Student: The target is a STAS domain-containing protein from Paraglaciecola, or possibly one domain of it.

Target sequence: MQYEISVNDTCVSVIFEGNLRAIDLIFMYRDPHYREAILGKNVLFLDFSNVTGSELTAEDTQGLLLMSKLDPQKAKNMQLVILVNPGRANNISKLCENIFSDSSWHVNVCESKEAALKLL

Starting binder: ERRRRRRSDNDDDDEVANAKARIIFLLIILIALIYANDDGDDPETQAVIENFVDAMKELLKIMKKAAQ

A model of the two together, with the target as the first chain:
């Protein structure tokens, strides 16, 4: 799996390509560019449209949750635009509504690049 | 060469920055799990999804309180 993190004046883009693997996502999380980009902007674009599959299991995913620790810090308004493959937006959008409905974050899930770009 | 000073005790900034980055990371992981589970009805996968959702909502609540 390849990922690309790019930053312009207004947003951060994280673009995935190929088959998603837990080890690659761990490397991305530990990448200073990921952390610096996320902190520097309030608009984030997550692009899954070139993803061809995923090797994540429930066990791997639960392990990743347990590995993380956070200190409390101030929340910022975030705008997330998430681009997924056709047919995936309904499930992911329902989860995002559940997660972010009582937060200051604005999350939109799109199935086309054109729809995503109109929101950025 | 004298390039060793950049490797000193600067890792503390990662912990302060971690809350937003962790929420985004957990969301990316959750989406990747959904991509892997085209069957949709695996009870173990659904339980993990619920755990992720609960953890993310708790993190967002803590961050919201800290900002007020």
């Amino acid at each position: 799996m390849q990922y690309e993190i790019s930053v312009n004046d207004t947003c951060v883009s994280v673009i995935f390509e190929g088959n998603l693997r837990a080890i690659d996502l761990i490397f991305m999380y530990r990448d200073p560019h990921y952390r610096e980009a996320i902190l520097g902007k309030n608009v984030l674009f997550l692009d899954f449209s070139n993803v061809t599959g995923s090797e994540l299991t429930a066990e791997d995913t639960q392990g990743l949750l347990l590995m993380s620790k956070l200190d409390p810090q101030k929340a910022k308004n975030m705008q997330l635009v998430i681009l997924v493959n056709p047919g995936r937006a309904n499930n992911i959008s329902k989860l995002c509504e559940n997660i972010f409905s009582d937060s200051s974050w604005h999350v939109n899930v799109c199935e086309s690049k054109e729809a995503a770009l109109k929101l950025l | 060469e004298r390039r060793r000073r950049r490797r000193s005790d600067n890792d503390d900034d990662d912990e302060v920055a971690n809350a937003k980055a962790r929420i985004i990371f957990l969301l990316i992981i959750l989406i990747a799990l959904i991509y892997a589970n085209d069957d949709g009805d695996d009870p173990e996968t659904q339980a993990v999804i619920e755990n992720f959702v609960d953890a993310m909502k708790e993190l967002l609540k803590i961050m919201k309180k800290a900002a007020q």

How does this binder sit?

Tutor: All structures and binding outcomes here are computed predictions, with nothing measured in an assay. The binder uses two helices. The first lays a hydrophobic stretch, I23 to Y35, against target residues including F16, L25, F48, I92 and W105. The second runs along the target's T61, L65 and I99.

Student: Is the A36Y/L59I mutant likely to gain or lose affinity?

Tutor: Likely neither; predicted affinity holds. Binder Y36 rests on the target's S54 as alanine did, so the ring finds no new partner. Binder I59 gives up leucine's contact with target L70. The starting design remains the running best.

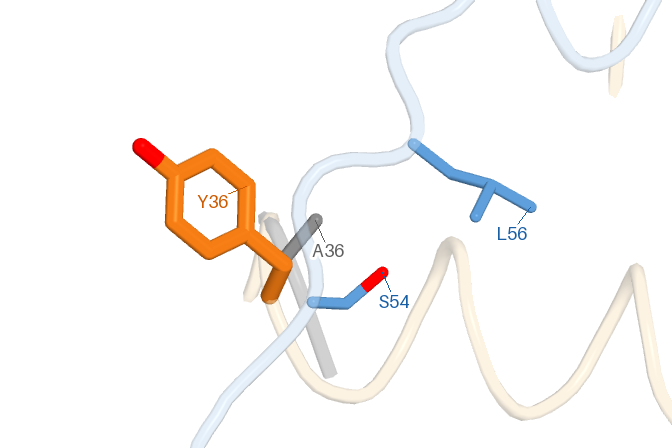
A36Y beside target S54 and L56, with the old side chain gray, the new one orange and target residues blue. Here and below, any dashes link polar atoms that lie close in one sampled model; the text follows the consensus of the predictions, so the two can differ.

Student: If the binder carried L33N/A66E, would it bind more strongly?

Tutor: No, predicted binding stays about the same. Binder N33 trades packing against target T61 for a hydrogen bond to it, plausible beside a threonine hydroxyl. Binder E66 only grazes target Q73 and K74, where alanine rested on K74.

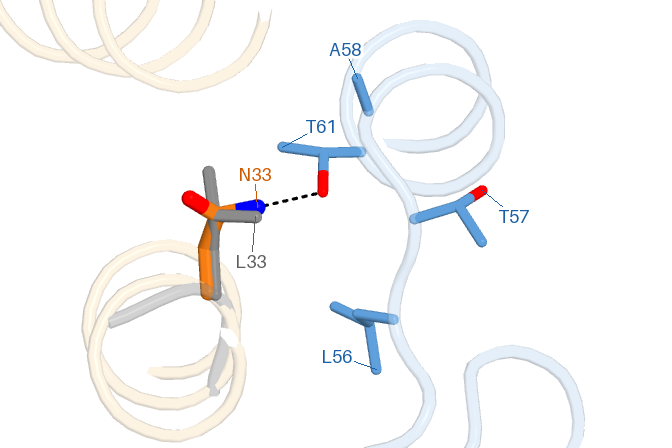
L33N with target L56, T57, A58 and T61.

Student: Is binding better after I31H/I34R?

Tutor: No, it is predicted to be worse. Binder I31 lay against target F48, I82 and I92, and binder I34 against I92 and L95. The mutant cannot be placed with confidence, so its contacts are unknown. Polar or charged groups probably suit this greasy patch poorly, though either mutation could be responsible.

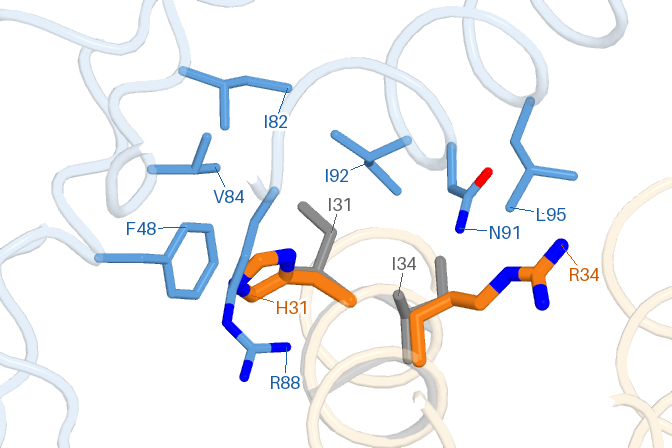
I31H/I34R with target F48, I82, I92 and L95.

Student: Does K20R give the target a stronger partner than the running best?

Tutor: Yes, a far stronger one in the prediction. The binder's lysine packed against target I38 and M78 and hydrogen-bonded to the I38 backbone. Arginine keeps all that, adding hydrogen bonds to target N42 and the backbones of K41 and N77. Its guanidinium can donate in several directions, which probably suits these converging loops. This mutant becomes the running best.

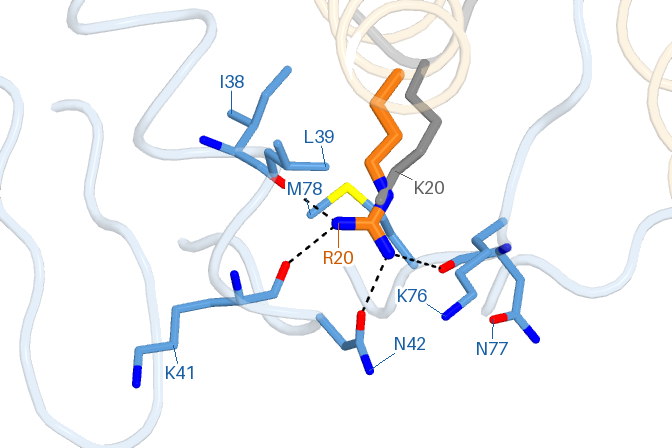
K20R with target I38, K41, N42, N77 and M78.

Student: Tell me whether E15L/F25Y affects binding.

Tutor: It seems to: modelled binding weakens. Binder L15 settles against target Q73, which glutamate only brushed. Binder Y25 keeps phenylalanine's contacts with target L25 and Y29 and makes a backbone hydrogen bond with Y34, but loses I26 and M67. A hydroxyl may be awkward in this hydrophobic spot, although E15L could also carry the cost.

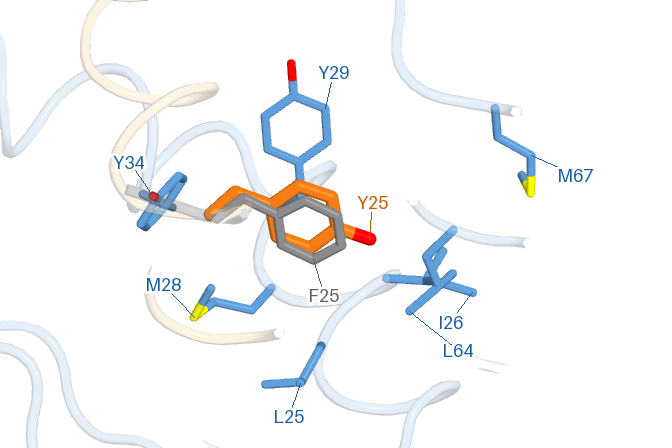
F25Y with target L25, I26, Y29, Y34 and M67.

Student: Which way does N18D/L59H shift affinity?

Tutor: Neither way; it is expected to hold. Binder D18 turns a hydrogen bond with target R35 into a salt bridge, and binder H59 reaches target L70, whereas leucine only skimmed S68. The contacts look better, so they don't explain the flat result.

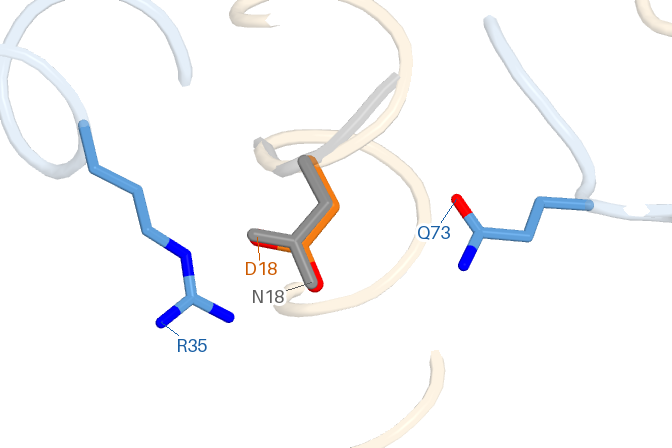
N18D with target R35 and Q73.

Student: Would I24M/I28M gain or lose affinity?

Tutor: It would likely lose affinity. Binder M24 keeps target L44 and W105 but exchanges Y34 and I38 for L46 and L80. Binder M28 keeps target F16, M28 and L46 but exchanges L25 and F48 for V14 and Y34. Flexible methionine may fit these hollows less snugly than branched isoleucine, at either position or both.

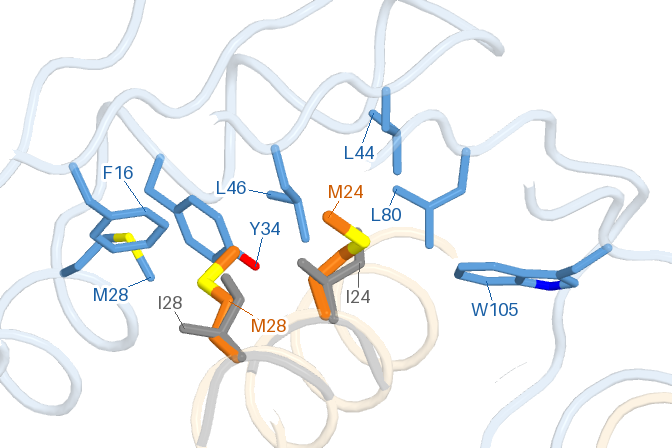
I24M/I28M with target F16, M28, Y34, L44, L46, L80 and W105.

Student: With A32Y/F52W, would binding get stronger?

Tutor: No, computed binding is about level. Binder Y32 keeps alanine's partners, target L20, S54 and L56, and adds L25 and a hydrogen bond to the R21 backbone. Binder W52 covers target T61, L64 and L65 as phenylalanine did. Binder A21 and I24 lose touch with target Y34, so gains and losses may cancel.

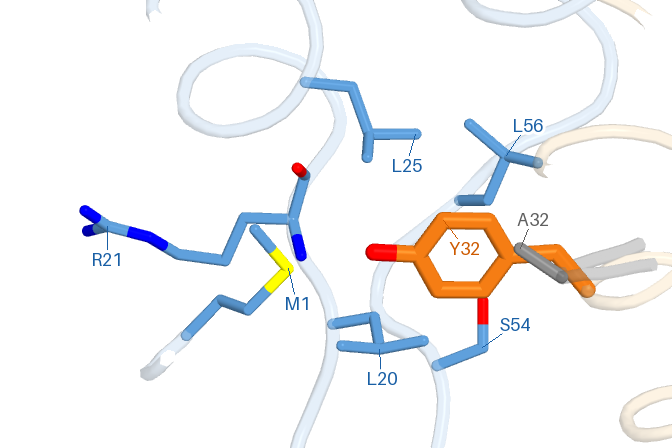
A32Y with target L20, R21, L25, S54 and L56.

Student: Is binding better after E15D?

Tutor: Not better; the prediction is essentially unchanged. Either acid at binder position 15 makes only glancing contact with target Q73 and K74, so shortening the side chain probably has little to disturb.

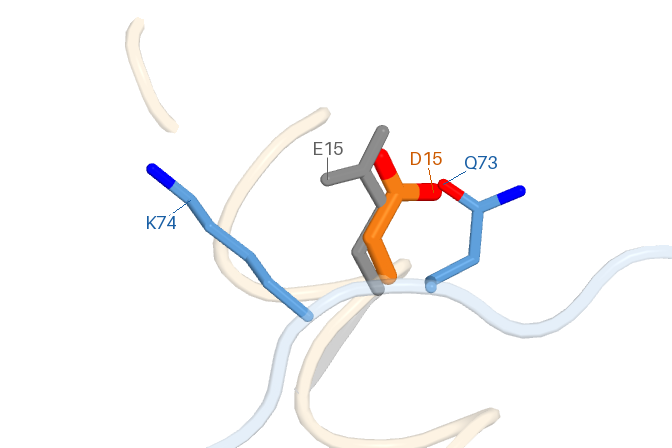
E15D with target Q73 and K74.

Student: Does E15L/Y35V make a stronger partner than the running best?

Tutor: No, a far weaker one, as modelled. Binder Y35 packed against target V51, N85 and R88 and hydrogen-bonded to the side chain and backbone of N85. Valine keeps V51 and makes a backbone hydrogen bond with R88, but loses N85. Binder L15 now touches target P72. Valine may be too short here, but E15L was also in an earlier weakened mutant, so the blame is uncertain.

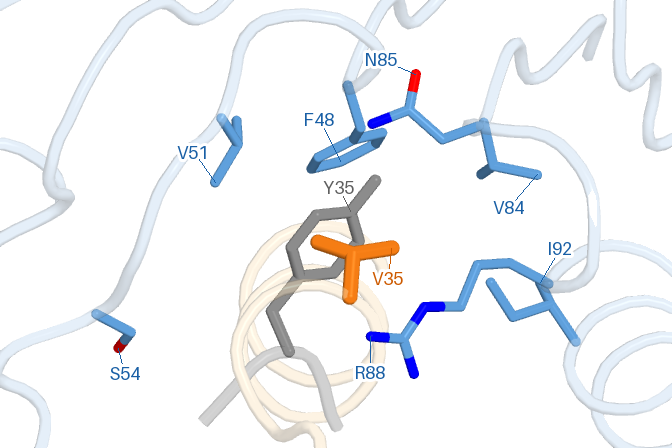
Y35V with target F48, V51, N85 and R88.

Student: Does I28V/K64P affect how the binder binds?

Tutor: It seems to: predicted binding weakens sharply. Binder V28 retains target F16, L25 and F48 but no longer reaches M28 or L46. Binder P64 loses lysine's hydrogen bond to the target's D102 backbone, and proline tends to disrupt helices. An underfilled pocket, a disturbed second helix or both could account for it.

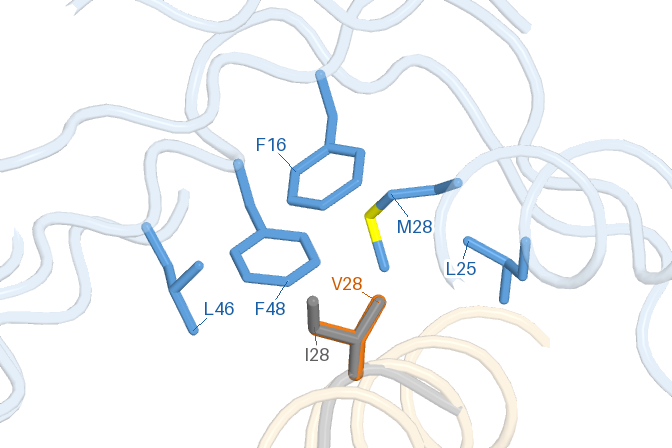
I28V with target F16, L25, M28, L46 and F48.

Student: Predict the direction in which V16Q/I62K shifts affinity.

Tutor: Upward; affinity likely rises. Binder Q16 keeps valine's contact with target L39, adds A75 and hydrogen-bonds to the K76 backbone, which binder R20 now engages too. Binder K62 rests on target P72 as isoleucine did. An amide suits exposed loop backbone, but neither mutation is tested alone. Both enter the running best.

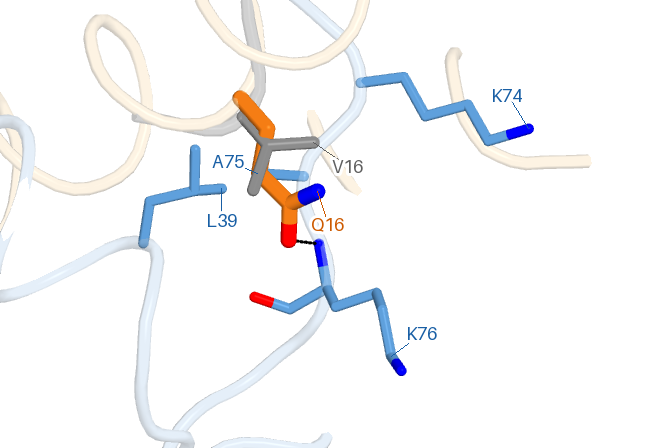
V16Q with target L39, K74, A75 and K76.

Student: Is Y35M/K57S likely to gain or lose affinity?

Tutor: Likely neither. Binder M35 gives up tyrosine's hydrogen bonds to target N85 and packs against F48 and R88. Binder S57 loses lysine's hydrogen bond to target N98 and scarcely reaches N98 or I99. Those bonds therefore look dispensable, and a long hydrophobic side chain may suffice at position 35.

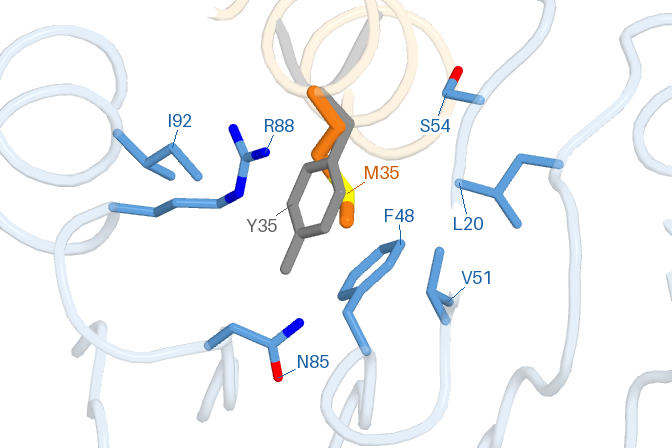
Y35M with target F48, V51, N85 and R88.

Student: If the binder carried I28H/Y35K, would it bind more tightly?

Tutor: No, it is predicted to bind much more weakly, and in a shifted position. Binder H28 leaves the pocket of target F16, L25, L46 and F48 for L65. Binder K35 leaves target V51, N85 and R88 for L56, hydrogen-bonding to its backbone. Burying polar groups is probably costly at one or both sites.

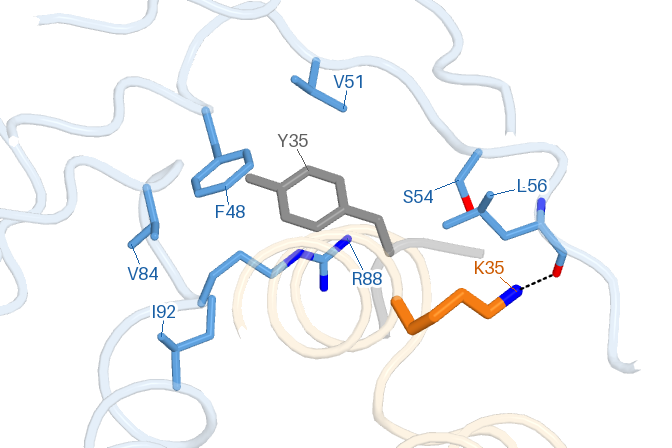
Y35K with target F48, V51, L56 and R88.

Student: Is binding better after A36V/E44I?

Tutor: Not better; it is computed to be much the same. Binder V36 adds target L56 to alanine's contact with S54, while binder I44 only brushes target A58, where glutamate packed. As with tyrosine earlier, extra bulk at position 36 brings no evident benefit.

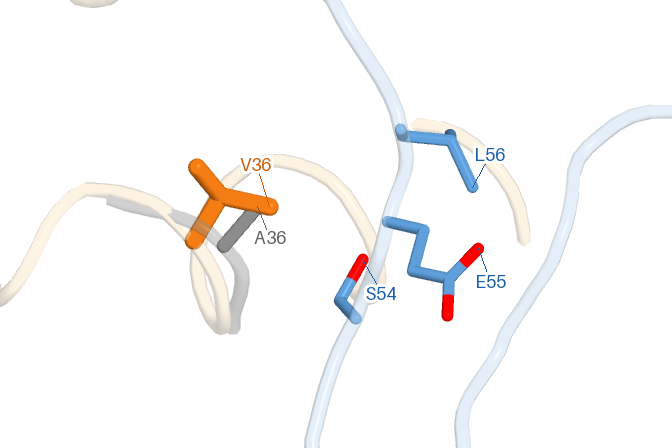
A36V with target S54, E55 and L56.

Student: Does F25L/F52W give the target a stronger partner than the running best?

Tutor: Yes, a stronger one by prediction. The binder's new L25 keeps target L25, Y29 and M67, dropping I26, L64 and the backbone hydrogen bond with Y34. Binder W52 again covers phenylalanine's partners, target T61, L64 and L65. The contacts don't explain the gain. Since F52W made no net difference alongside A32Y, perhaps the smaller leucine fits better or complements the larger tryptophan. Both join the running best.

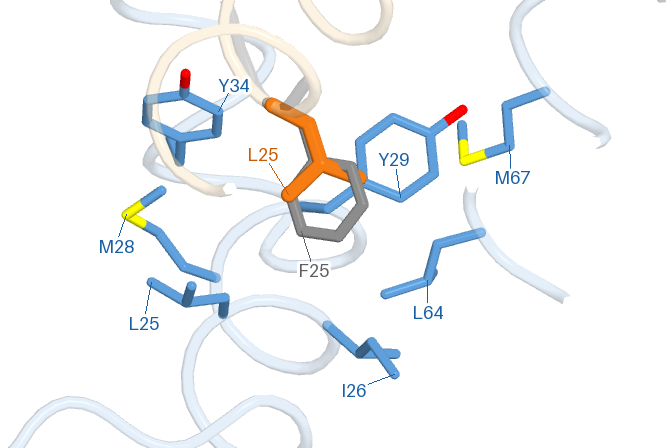
F25L with target L25, I26, Y29, Y34, L64 and M67.

Student: Tell me whether D13E/L33Y affects binding.

Tutor: It doesn't appear to in the prediction. Binder E13 touches target L39 as aspartate did. Binder Y33 extends leucine's contacts with target L56 and T61 to T57 and A58, while binder E44 and V48 lose A58. The ring may simply take over surface that its neighbours covered.

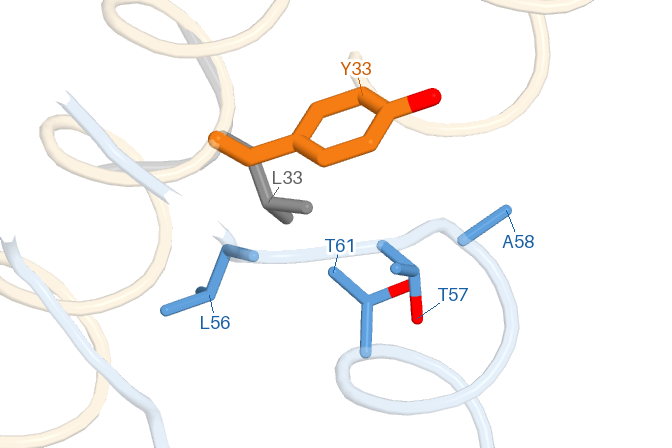
L33Y with target L56, T57, A58 and T61.

Student: In which direction does M63A move affinity?

Tutor: Neither; it is expected to stay level. The binder's methionine lay on target P72 and A75, whereas alanine hardly reaches P72 and Q73. That packing apparently contributes little.

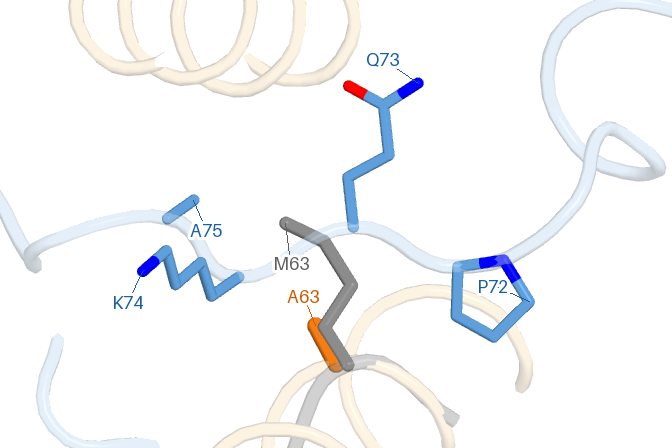
M63A with target P72, Q73, K74 and A75.

Student: Which design is best overall?

Tutor: The one carrying V16Q/K20R/F25L/F52W/I62K. It is predicted to bind far better than the start, with a confidently modelled interface.

Its sequence: ERRRRRRSDNDDDDEQANARARIILLLIILIALIYANDDGDDPETQAVIENWVDAMKELLKKMKKAAQ

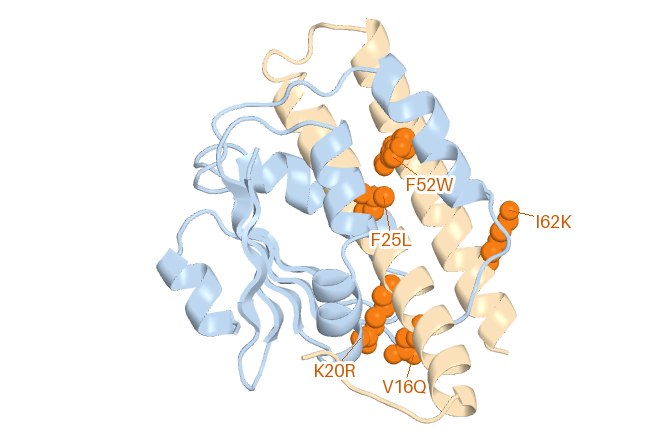
The final complex, with the target pale blue, the binder pale orange and side chains that differ from the start as orange spheres.

Student: So what does this target want from a binder?

Tutor: The predictions most clearly favor arginine at binder position 20, hydrogen-bonding into the target's loops around K41, N42 and N77. They also favor Q16 beside that site, together with K62, and the binder's L25 together with W52.

The hydrophobic face of the first helix appears to carry the interface. The predictions favor isoleucine at binder positions 24, 28, 31 and 34, against target residues such as L44, F16, F48 and I92, and a large side chain, tyrosine or methionine, at 35. Binder positions 33, 36, 59 and 63 look tolerant, with little to gain.

They disfavor polar or charged replacements in that hydrophobic core, methionines at 24 and 28, valine at 28 or 35, tyrosine at 25, leucine at 15 and proline at 64. Each of those warnings comes from paired mutations, so the cost of any one alone remains uncertain.